Tuning a nanobody against a PEGA domain protein

The starting design was a nanobody of 117 residues, and the model could not place it on its target with any confidence. That target was a PEGA domain-containing protein from Geothermobacter hydrogeniphilus, possibly just one domain of it.

Target sequence: MLVLLLFVAGCGGYYSGTTQKQTVSALQFVGNVDNARVVVDGAEPFSIASIQNYEIAPGKHSIKIYRGDRLLVNRVVFLGNHQTTEVRVP

Starting nanobody: QVQLVESGGGLVQAGGSLRLSCAASGINVGDYSWAWYRQDPGKQRALVARISVLGSISYDDSVKGRFTISRDNAKNTVHLQMNSLKPEDTAVYYCNAKNPTYNEDYWGQGTQVTVSS

Co-folded model of the target and the binder:
């Protein structure tokens, strides 16, 4: 006997047993990545030597890249759903 | 206009502590590397402690374990905690802000630290 299901709209938090589609985009850092550190949206810096794809939500993002105290890259990028955008490090 | 103002110096007995502060205006502390320098009479300024733009810290060997540099981006200040002070630490102390991307190099006017034996 088929059970009638009520549709409940809404999601907005961590999973608790409901399957949800995830939308991700990525940054790919290329070029002279040795001794370079990245700040995305003012978060904690990270090293990009040996980097693969950096997964991030779609939308607008601020990217700063430093070598020592010298700012090499100061960009704002817009990432669409499932897009990968290259960021070249000089 | 950029202005750096040091405070917190003074006279203290050996073994005591002082906390130096550098209040910055006209710049955001987080965009610069910061250092404390000391100057003895008749000598060039010498590096005591440094914090990079991204937070890496280094010290002169003579102050390691006794001095701590820190910054507070919310209050726009930089600090030097000076513990276990020795008479040899007597000097004028300066805060310094550098941004090599734009060749910026700013200095405060200094604060006297005097450590009596």
């Amino acid at each position: 006997m088929l059970v009638l299901l009520l549709f409940v709209a809404g999601c907005g938090g961590y999973y608790s047993g409901t399957t949800q589609k995830q939308t991700v985009s990525a940054l790919q850092f290329v070029g002279n990545v040795d001794n370079a550190r990245v700040v995305v949206d003012g978060a904690e810096p990270f090293s990009i030597a040996s980097i693969q794809n950096y997964e991030i939500a779609p939308g607008k993002h601020s990217i700063k890249i430093y070598r020592g105290d010298r700012l090499l890259v100061n960009r704002v990028v817009f990432l669409g759903n499932h897009q990968t955008t290259e960021v070249r490090v000089p | 206009q950029v202005q750096l103002v040091e405070s917190g110096g003074g006279l203290v007995q050996a073994g005591g502590s002082l906390r130096l502060s550098c209040a910055a205006s006209g710049i955001n502390v987080g965009d610069y590397s910061w250092a404390w320098y000391r100057q003895d009479p008749g000598k060039q300024r010498a590096l005591v402690a440094r914090i990079s733009v991204l937070g890496s810290i280094s010290y002169d060997d003579s102050v390691k374990g006794r001095f701590t540099i820190s910054r507070d981006n919310a209050k726009n200040t930089v600090h030097l905690q000076m513990n276990s002070l020795k008479p040899e630490d007597t000097a004028v102390y300066y805060c310094n802000a550098k941004n090599p991307t734009y060749n910026e190099d700013y200095w405060g006017q200094g604060t006297q630290v005097t450590v009596s034996s």

Residues are numbered sequentially along each chain, with no antibody scheme. Every structure and every change in binding described here was a computed prediction, and none was checked by experiment. A script picked the swaps and made each mutant from the best design so far, called the template.

The first mutant, T101V in CDR3, was inferior to the start by the score. Valine has nearly the shape of threonine but a methyl in place of its hydroxyl. Neither version settled on the target, so no contacts explained the difference.

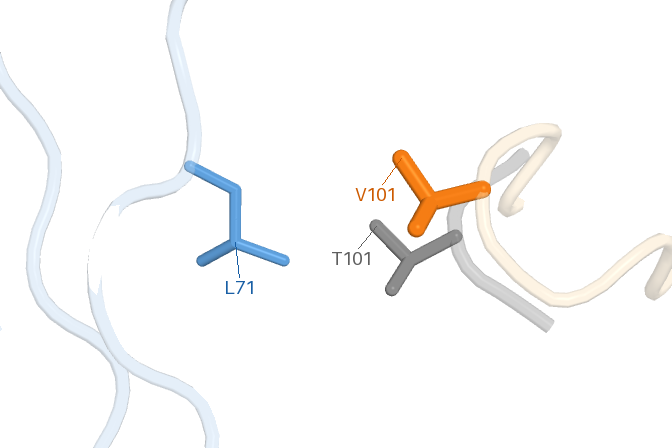
T101V near target L71, with the old binder laid onto the new pose; in the close-ups the old side chain is gray, the new one orange and the target's residues blue. Only one of the repeated predictions is pictured each time, with dashes for its possible hydrogen bonds; only those that persist from model to model count as bonds in the text.

S52H, in CDR2, was disfavored by the calculation. A small serine gave way to a bulkier imidazole ring, but the pose remained uncertain and the cause could not be read from it.

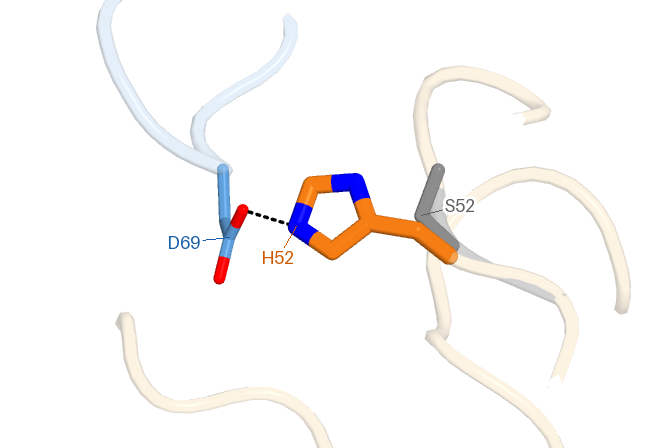
S52H and target D69, with the old binder laid onto the new pose.

S33R in CDR1 was superior by the score and became the template. The nanobody now had a defined pose, with its R33 lying against D69 in a target loop. A long, positive side chain plausibly suited that acidic residue, although the modelled contact was packing and not a salt bridge. Nearby, the binder's CDR2 rested on target R37, P45 and Y66, while CDR3 reached target D69, R70 and L71.

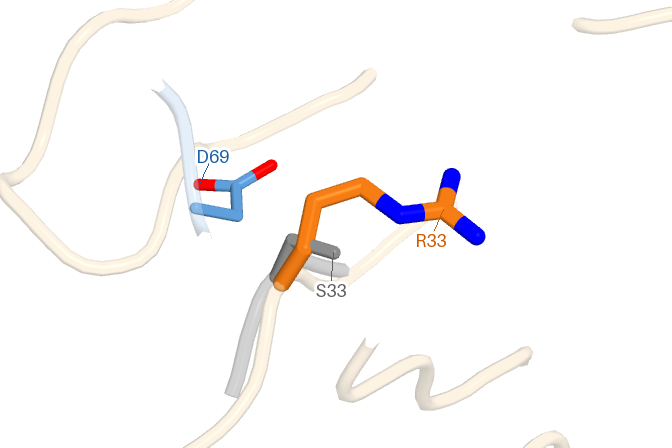
S33R beside target D69.

The calculation strongly disfavored R33D/L54F/P100D/T101V, which lost the pose. In the template, binder L54 had nestled against target R37, P45 and Y66. Binder P100 had leaned on target D69 and R70, with a backbone hydrogen bond to R70, and binder T101 had hydrogen-bonded to the backbone of target L71. The mutant removed that threonine's hydroxyl and put acids at two positions facing target D69. Charge repulsion was a reasonable suspect, but four swaps shared the blame.

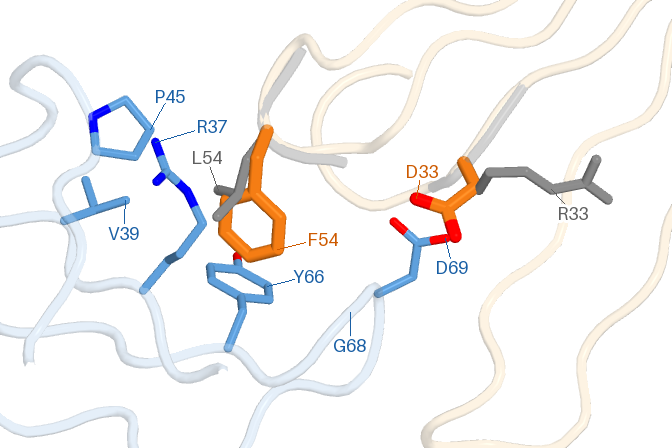
L54F and R33D laid onto the earlier design's pose, with target residues including R37, P45, Y66 and D69.

T101N alone was far inferior by the score. The threonine's hydrogen bond to the backbone of target L71 went, along with any reliable placement. Asparagine can also form hydrogen bonds, but its amide sits farther out than threonine's hydroxyl and may have fitted this version of the loop poorly.

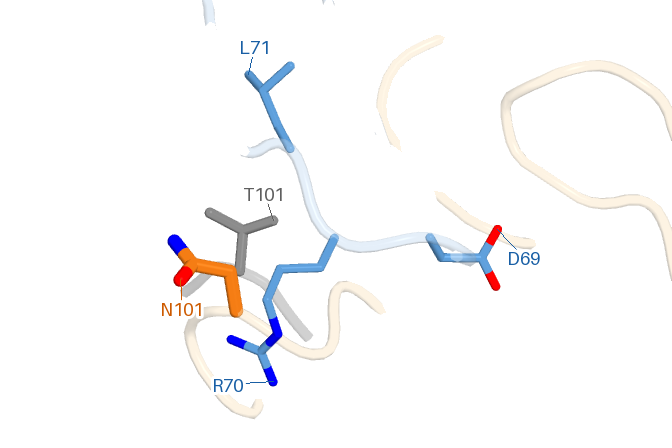
T101N laid onto the earlier design's pose, with target D69, R70 and L71.

S56D/P100A/T101N was favored by the calculation, and all three swaps were carried forward. In CDR2, S56 had made no lasting contact, whereas D56 formed a salt bridge with R37 on a target strand. In CDR3, A100 gave up the proline's contacts with target D69 and R70, but N101 lay against target R70 and L71 and hydrogen-bonded to the L71 backbone. The same asparagine that had failed alone thus fitted in new company. Perhaps removing the rigid proline let the loop adjust, or the salt bridge steadied the whole pose; this mutant could not separate the two.

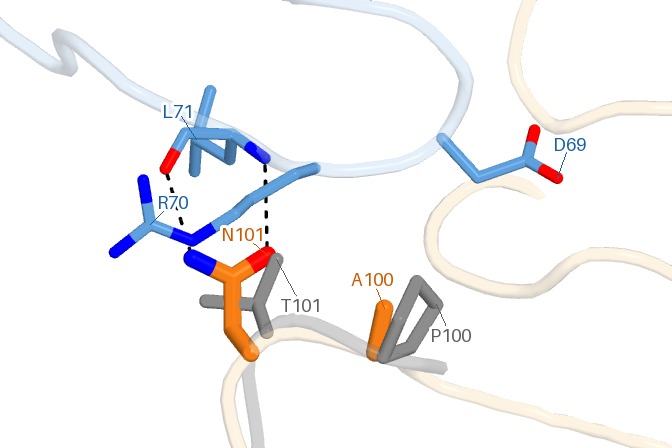
T101N and P100A with target D69, R70 and L71.

With R50K/S52G/L54R, all in CDR2, the design became much inferior by the score and no longer docked convincingly. Binder R50 had formed a salt bridge with target D69, which binder S52 only grazed. Lysine kept the charge but lacked arginine's broad guanidinium group, and glycine may have loosened the loop. The new R54 also brought a positive charge to where leucine had touched target R37, a likely source of repulsion.

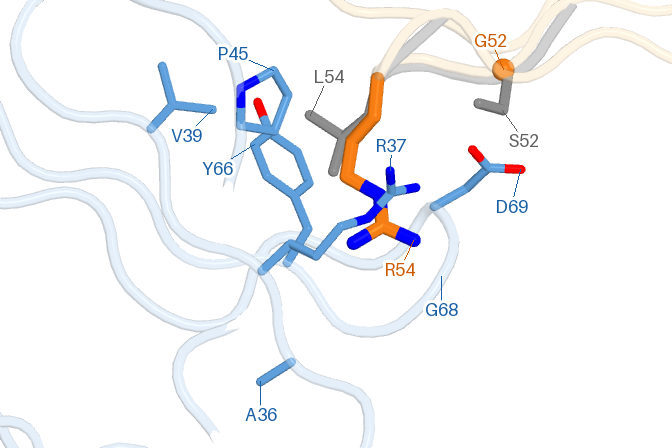
L54R and S52G laid onto the earlier design's pose, with target residues including R37, P45, Y66 and D69.

S52K/L54E/D56Y/N101L was heavily disfavored, with no dependable pose. Tyrosine could not replace the charge pairing of binder D56 with target R37, and leucine had no side-chain group to hydrogen-bond to target L71. Glutamate at binder position 54 also put a charge against the nonpolar rings of target P45 and Y66. Any of these, or the long lysine at 52, could have contributed.

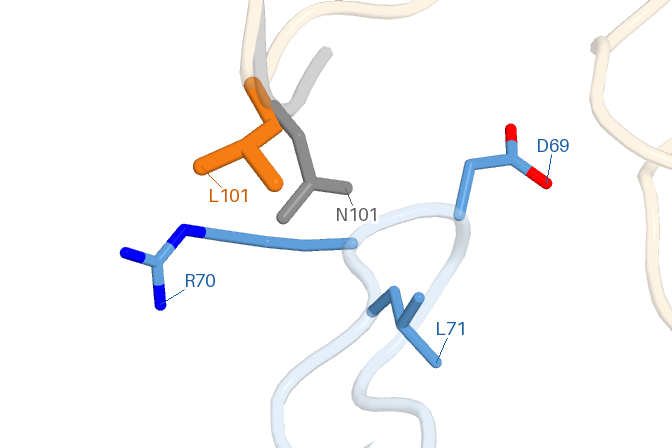
N101L laid onto the earlier design's pose, with target D69, R70 and L71.

By the score, V53I/D56S/N101T was far inferior, and its placement was uncertain. Binder V53 in CDR2 had sat against target Y66 and D69, with a backbone hydrogen bond to D69, and isoleucine added a carbon there. The other two swaps restored starting residues, giving up the salt bridge to target R37 and the asparagine's packing on target R70 and L71. Serine and threonine had supported a pose earlier, alongside V53 and P100, so their value seemed to depend on their neighbors.

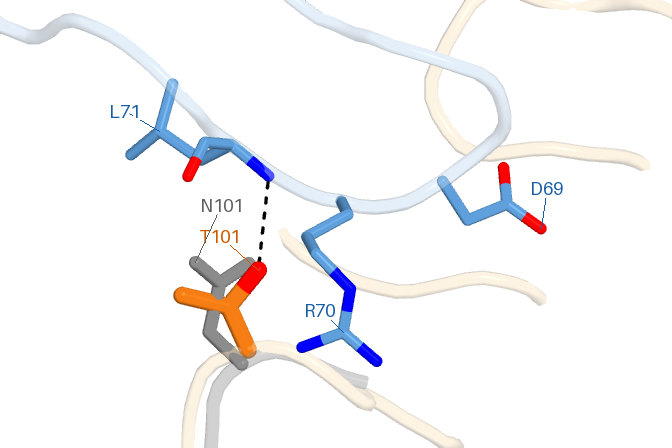
N101T with target D69, R70 and L71.

The single swap D56Q was sharply disfavored by the calculation. Glutamine is polar but neutral, and a little longer than aspartate. It could not form the salt bridge with target R37, and the pose as a whole became unreliable. Since nothing else changed, this was direct evidence that the template relied on D56, probably for its charge.

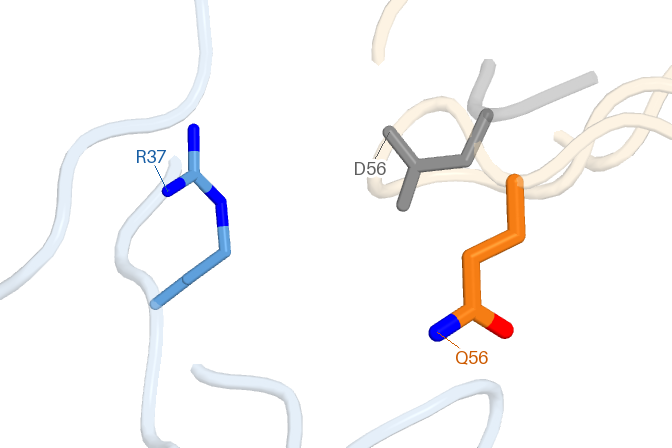
D56Q beside target R37.

D31L/S52D/L54Q/N101D proved greatly inferior by the score and had no settled pose. Binder D31 in CDR1 had only brushed target K64, so there was little contact to lose there. Aspartate at 52 placed a like charge near target D69, and glutamine made the packing residue at 54 polar. Aspartate at 101 lacked the amide that could donate a hydrogen bond to a backbone carbonyl on target L71. Their separate effects were unknown.

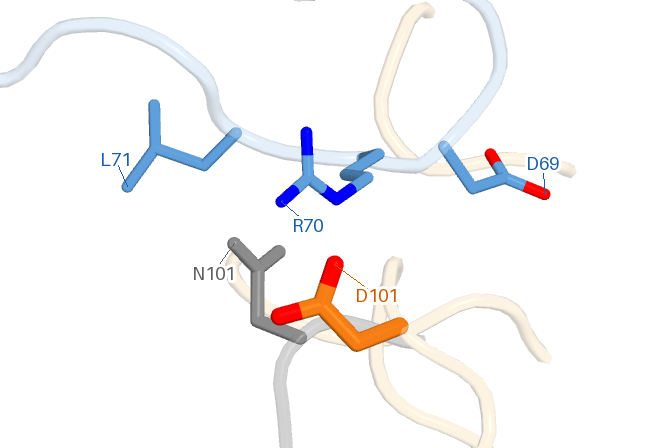
N101D laid onto the earlier design's pose, with target D69, R70 and L71.

The CDR2 mutant S52D/V53E/L54I/D56E was also strongly disfavored, and the model could not place it. Two new acids stood where the binder had met target D69, which may have repelled them. The other swaps looked mild, yet isoleucine branches closer to the backbone than the leucine that had fitted target P45 and Y66, and glutamate would hold its charge at a different distance from target R37.

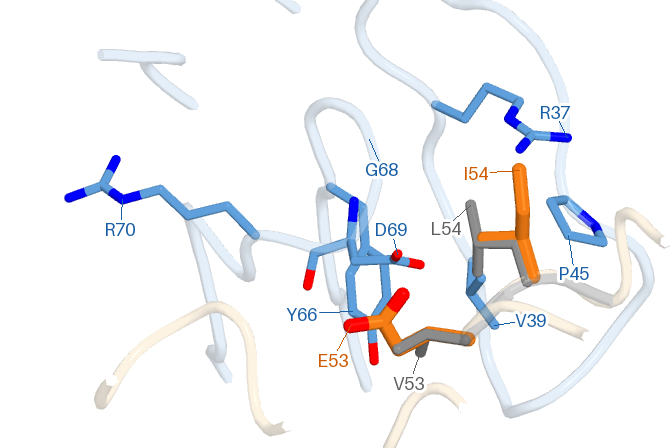
L54I and V53E laid onto the earlier design's pose, with target residues including R37, P45, Y66 and D69.

D31S/R50Y/L54Y came out far inferior by the score, again without a trustworthy pose. Besides altering the faint contact with target K64, it traded the binder's salt bridge to target D69 for a neutral ring. A second ring replaced binder L54 and may have been too large for the space among target R37, P45 and Y66.

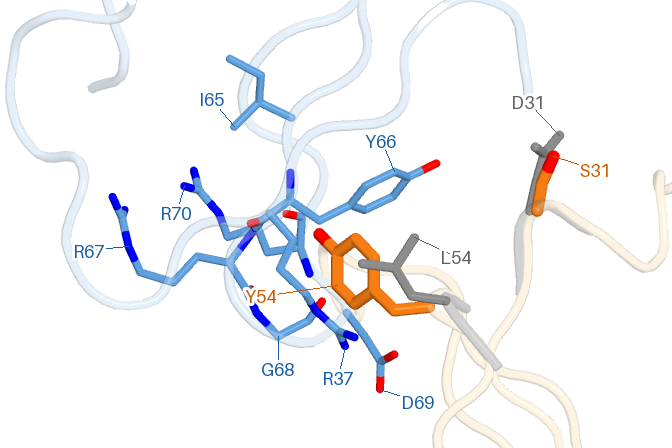
L54Y and D31S laid onto the earlier design's pose, with target residues including R37, Y66, R67 and D69.

The calculation disfavored R50D/L54V/D56S by a wide margin, and the pose was lost. This mutant removed both of the binder's salt bridges, reversing the charge opposite target D69 and neutralizing the one opposite target R37. Between them, the shorter valine probably reached less of the surface that leucine had covered.

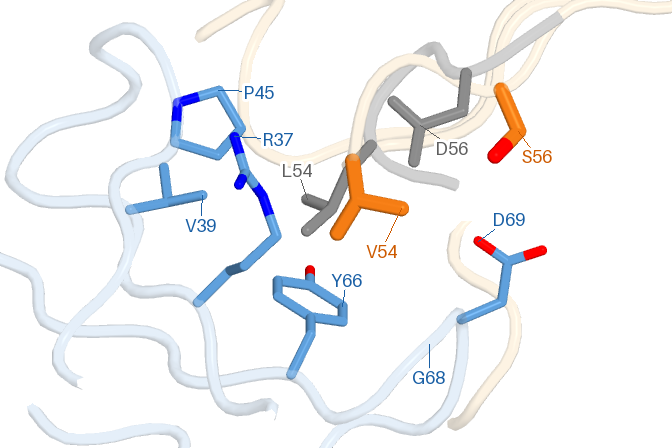
L54V and D56S with target residues including R37, P45, Y66 and D69.

D31T/R50K/S52I/V53I was much inferior by the score and found no firm placement. Three of its swaps changed binder residues that met target D69: the salt-bridging arginine, the lightly touching serine and the valine that also lay on target Y66. Two isoleucines may have crowded the target loop, though the swaps at 50 and 31 could not be cleared.

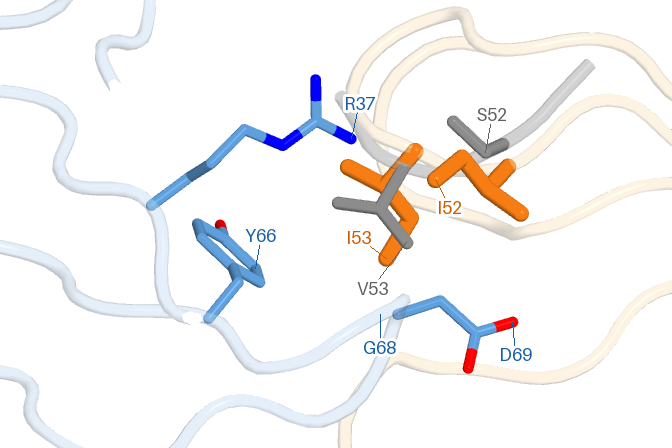
V53I and S52I with target R37, Y66, G68 and D69.

G30A/D31E/S52A/Y102T was superior by the score and became the template. Binder A30 in CDR1 and T102 in CDR3 made no persistent target contact, like the residues they replaced, and E31 lost the aspartate's slight touch on target K64. Binder A52 skimmed target D69 much as serine had, suggesting that the hydroxyl was dispensable. The gain in contact came at the unchanged binder A100, which now rested on target D69 and R70. The loops may have shifted subtly, but no single swap could be credited.

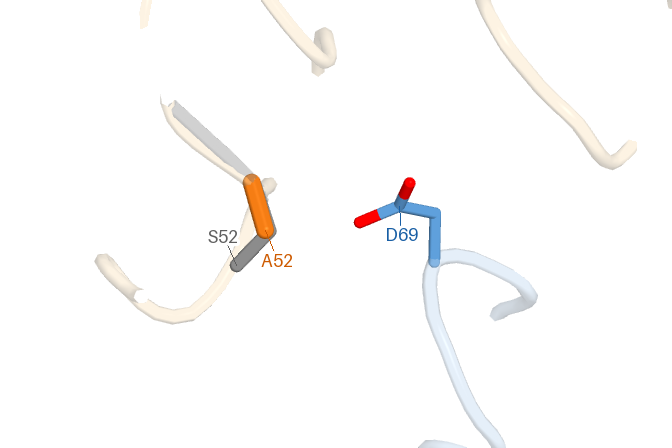
S52A beside target D69.

V29I/S58T/K98Y, one swap in each CDR, was about level with the template by the score and was not kept. None of the three positions held a steady target contact before or after. Elsewhere, the salt bridge between binder R50 and target D69 disappeared, which hinted that this pairing was not indispensable.

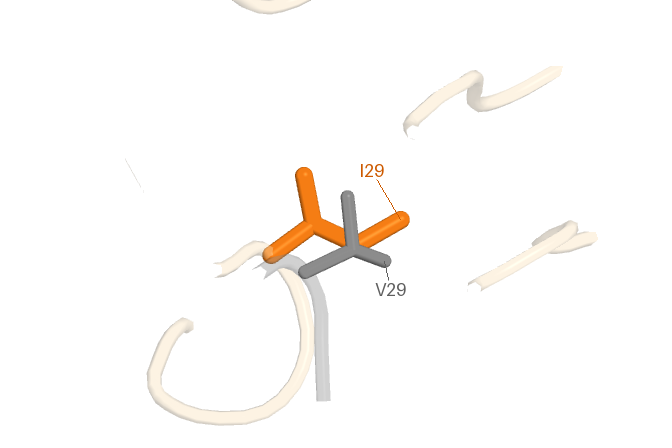
V29I, with no target residue close enough to be drawn.

The best design overall therefore carried G30A/D31E/S33R/S52A/S56D/P100A/T101N/Y102T. It was far superior to the start by the score, and its predicted interface was moderately confident.

Final nanobody: QVQLVESGGGLVQAGGSLRLSCAASGINVAEYRWAWYRQDPGKQRALVARIAVLGDISYDDSVKGRFTISRDNAKNTVHLQMNSLKPEDTAVYYCNAKNANTNEDYWGQGTQVTVSS

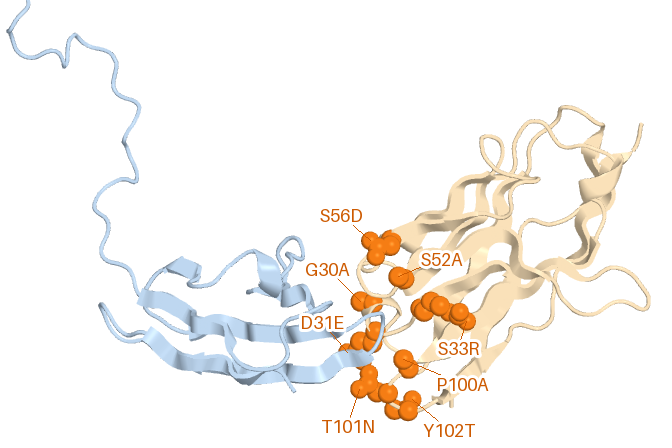
The whole final complex, with the target pale blue, the binder pale orange and the side chains that differ from the start as orange spheres.

The predictions favored a binder that surrounded target D69 and held on to the strands beside it. Around D69, that meant arginines at binder positions 33, for packing, and 50, for a salt bridge, with a small serine or alanine at 52. Binder V53 packed on target Y66 and D69 and made a backbone hydrogen bond to D69, L54 covered target R37, P45 and Y66, and D56 paired with target R37. In CDR3, A100 lay on target D69 and R70 with a backbone hydrogen bond to R70, while N101 packed on target R70 and L71 and hydrogen-bonded to the L71 backbone. That asparagine was favored only together with A100 and D56.

The calculations argued against acids facing target D69, bulk at binder position 52, losing the aspartate at 56, and a side chain at 101 unable to donate a hydrogen bond. Every mutant that replaced binder R50, V53 or L54 was disfavored too, though always with other swaps present. The firmest evidence came from single swaps, which supported arginine at 33 and aspartate at 56, each facing an opposite charge on the target.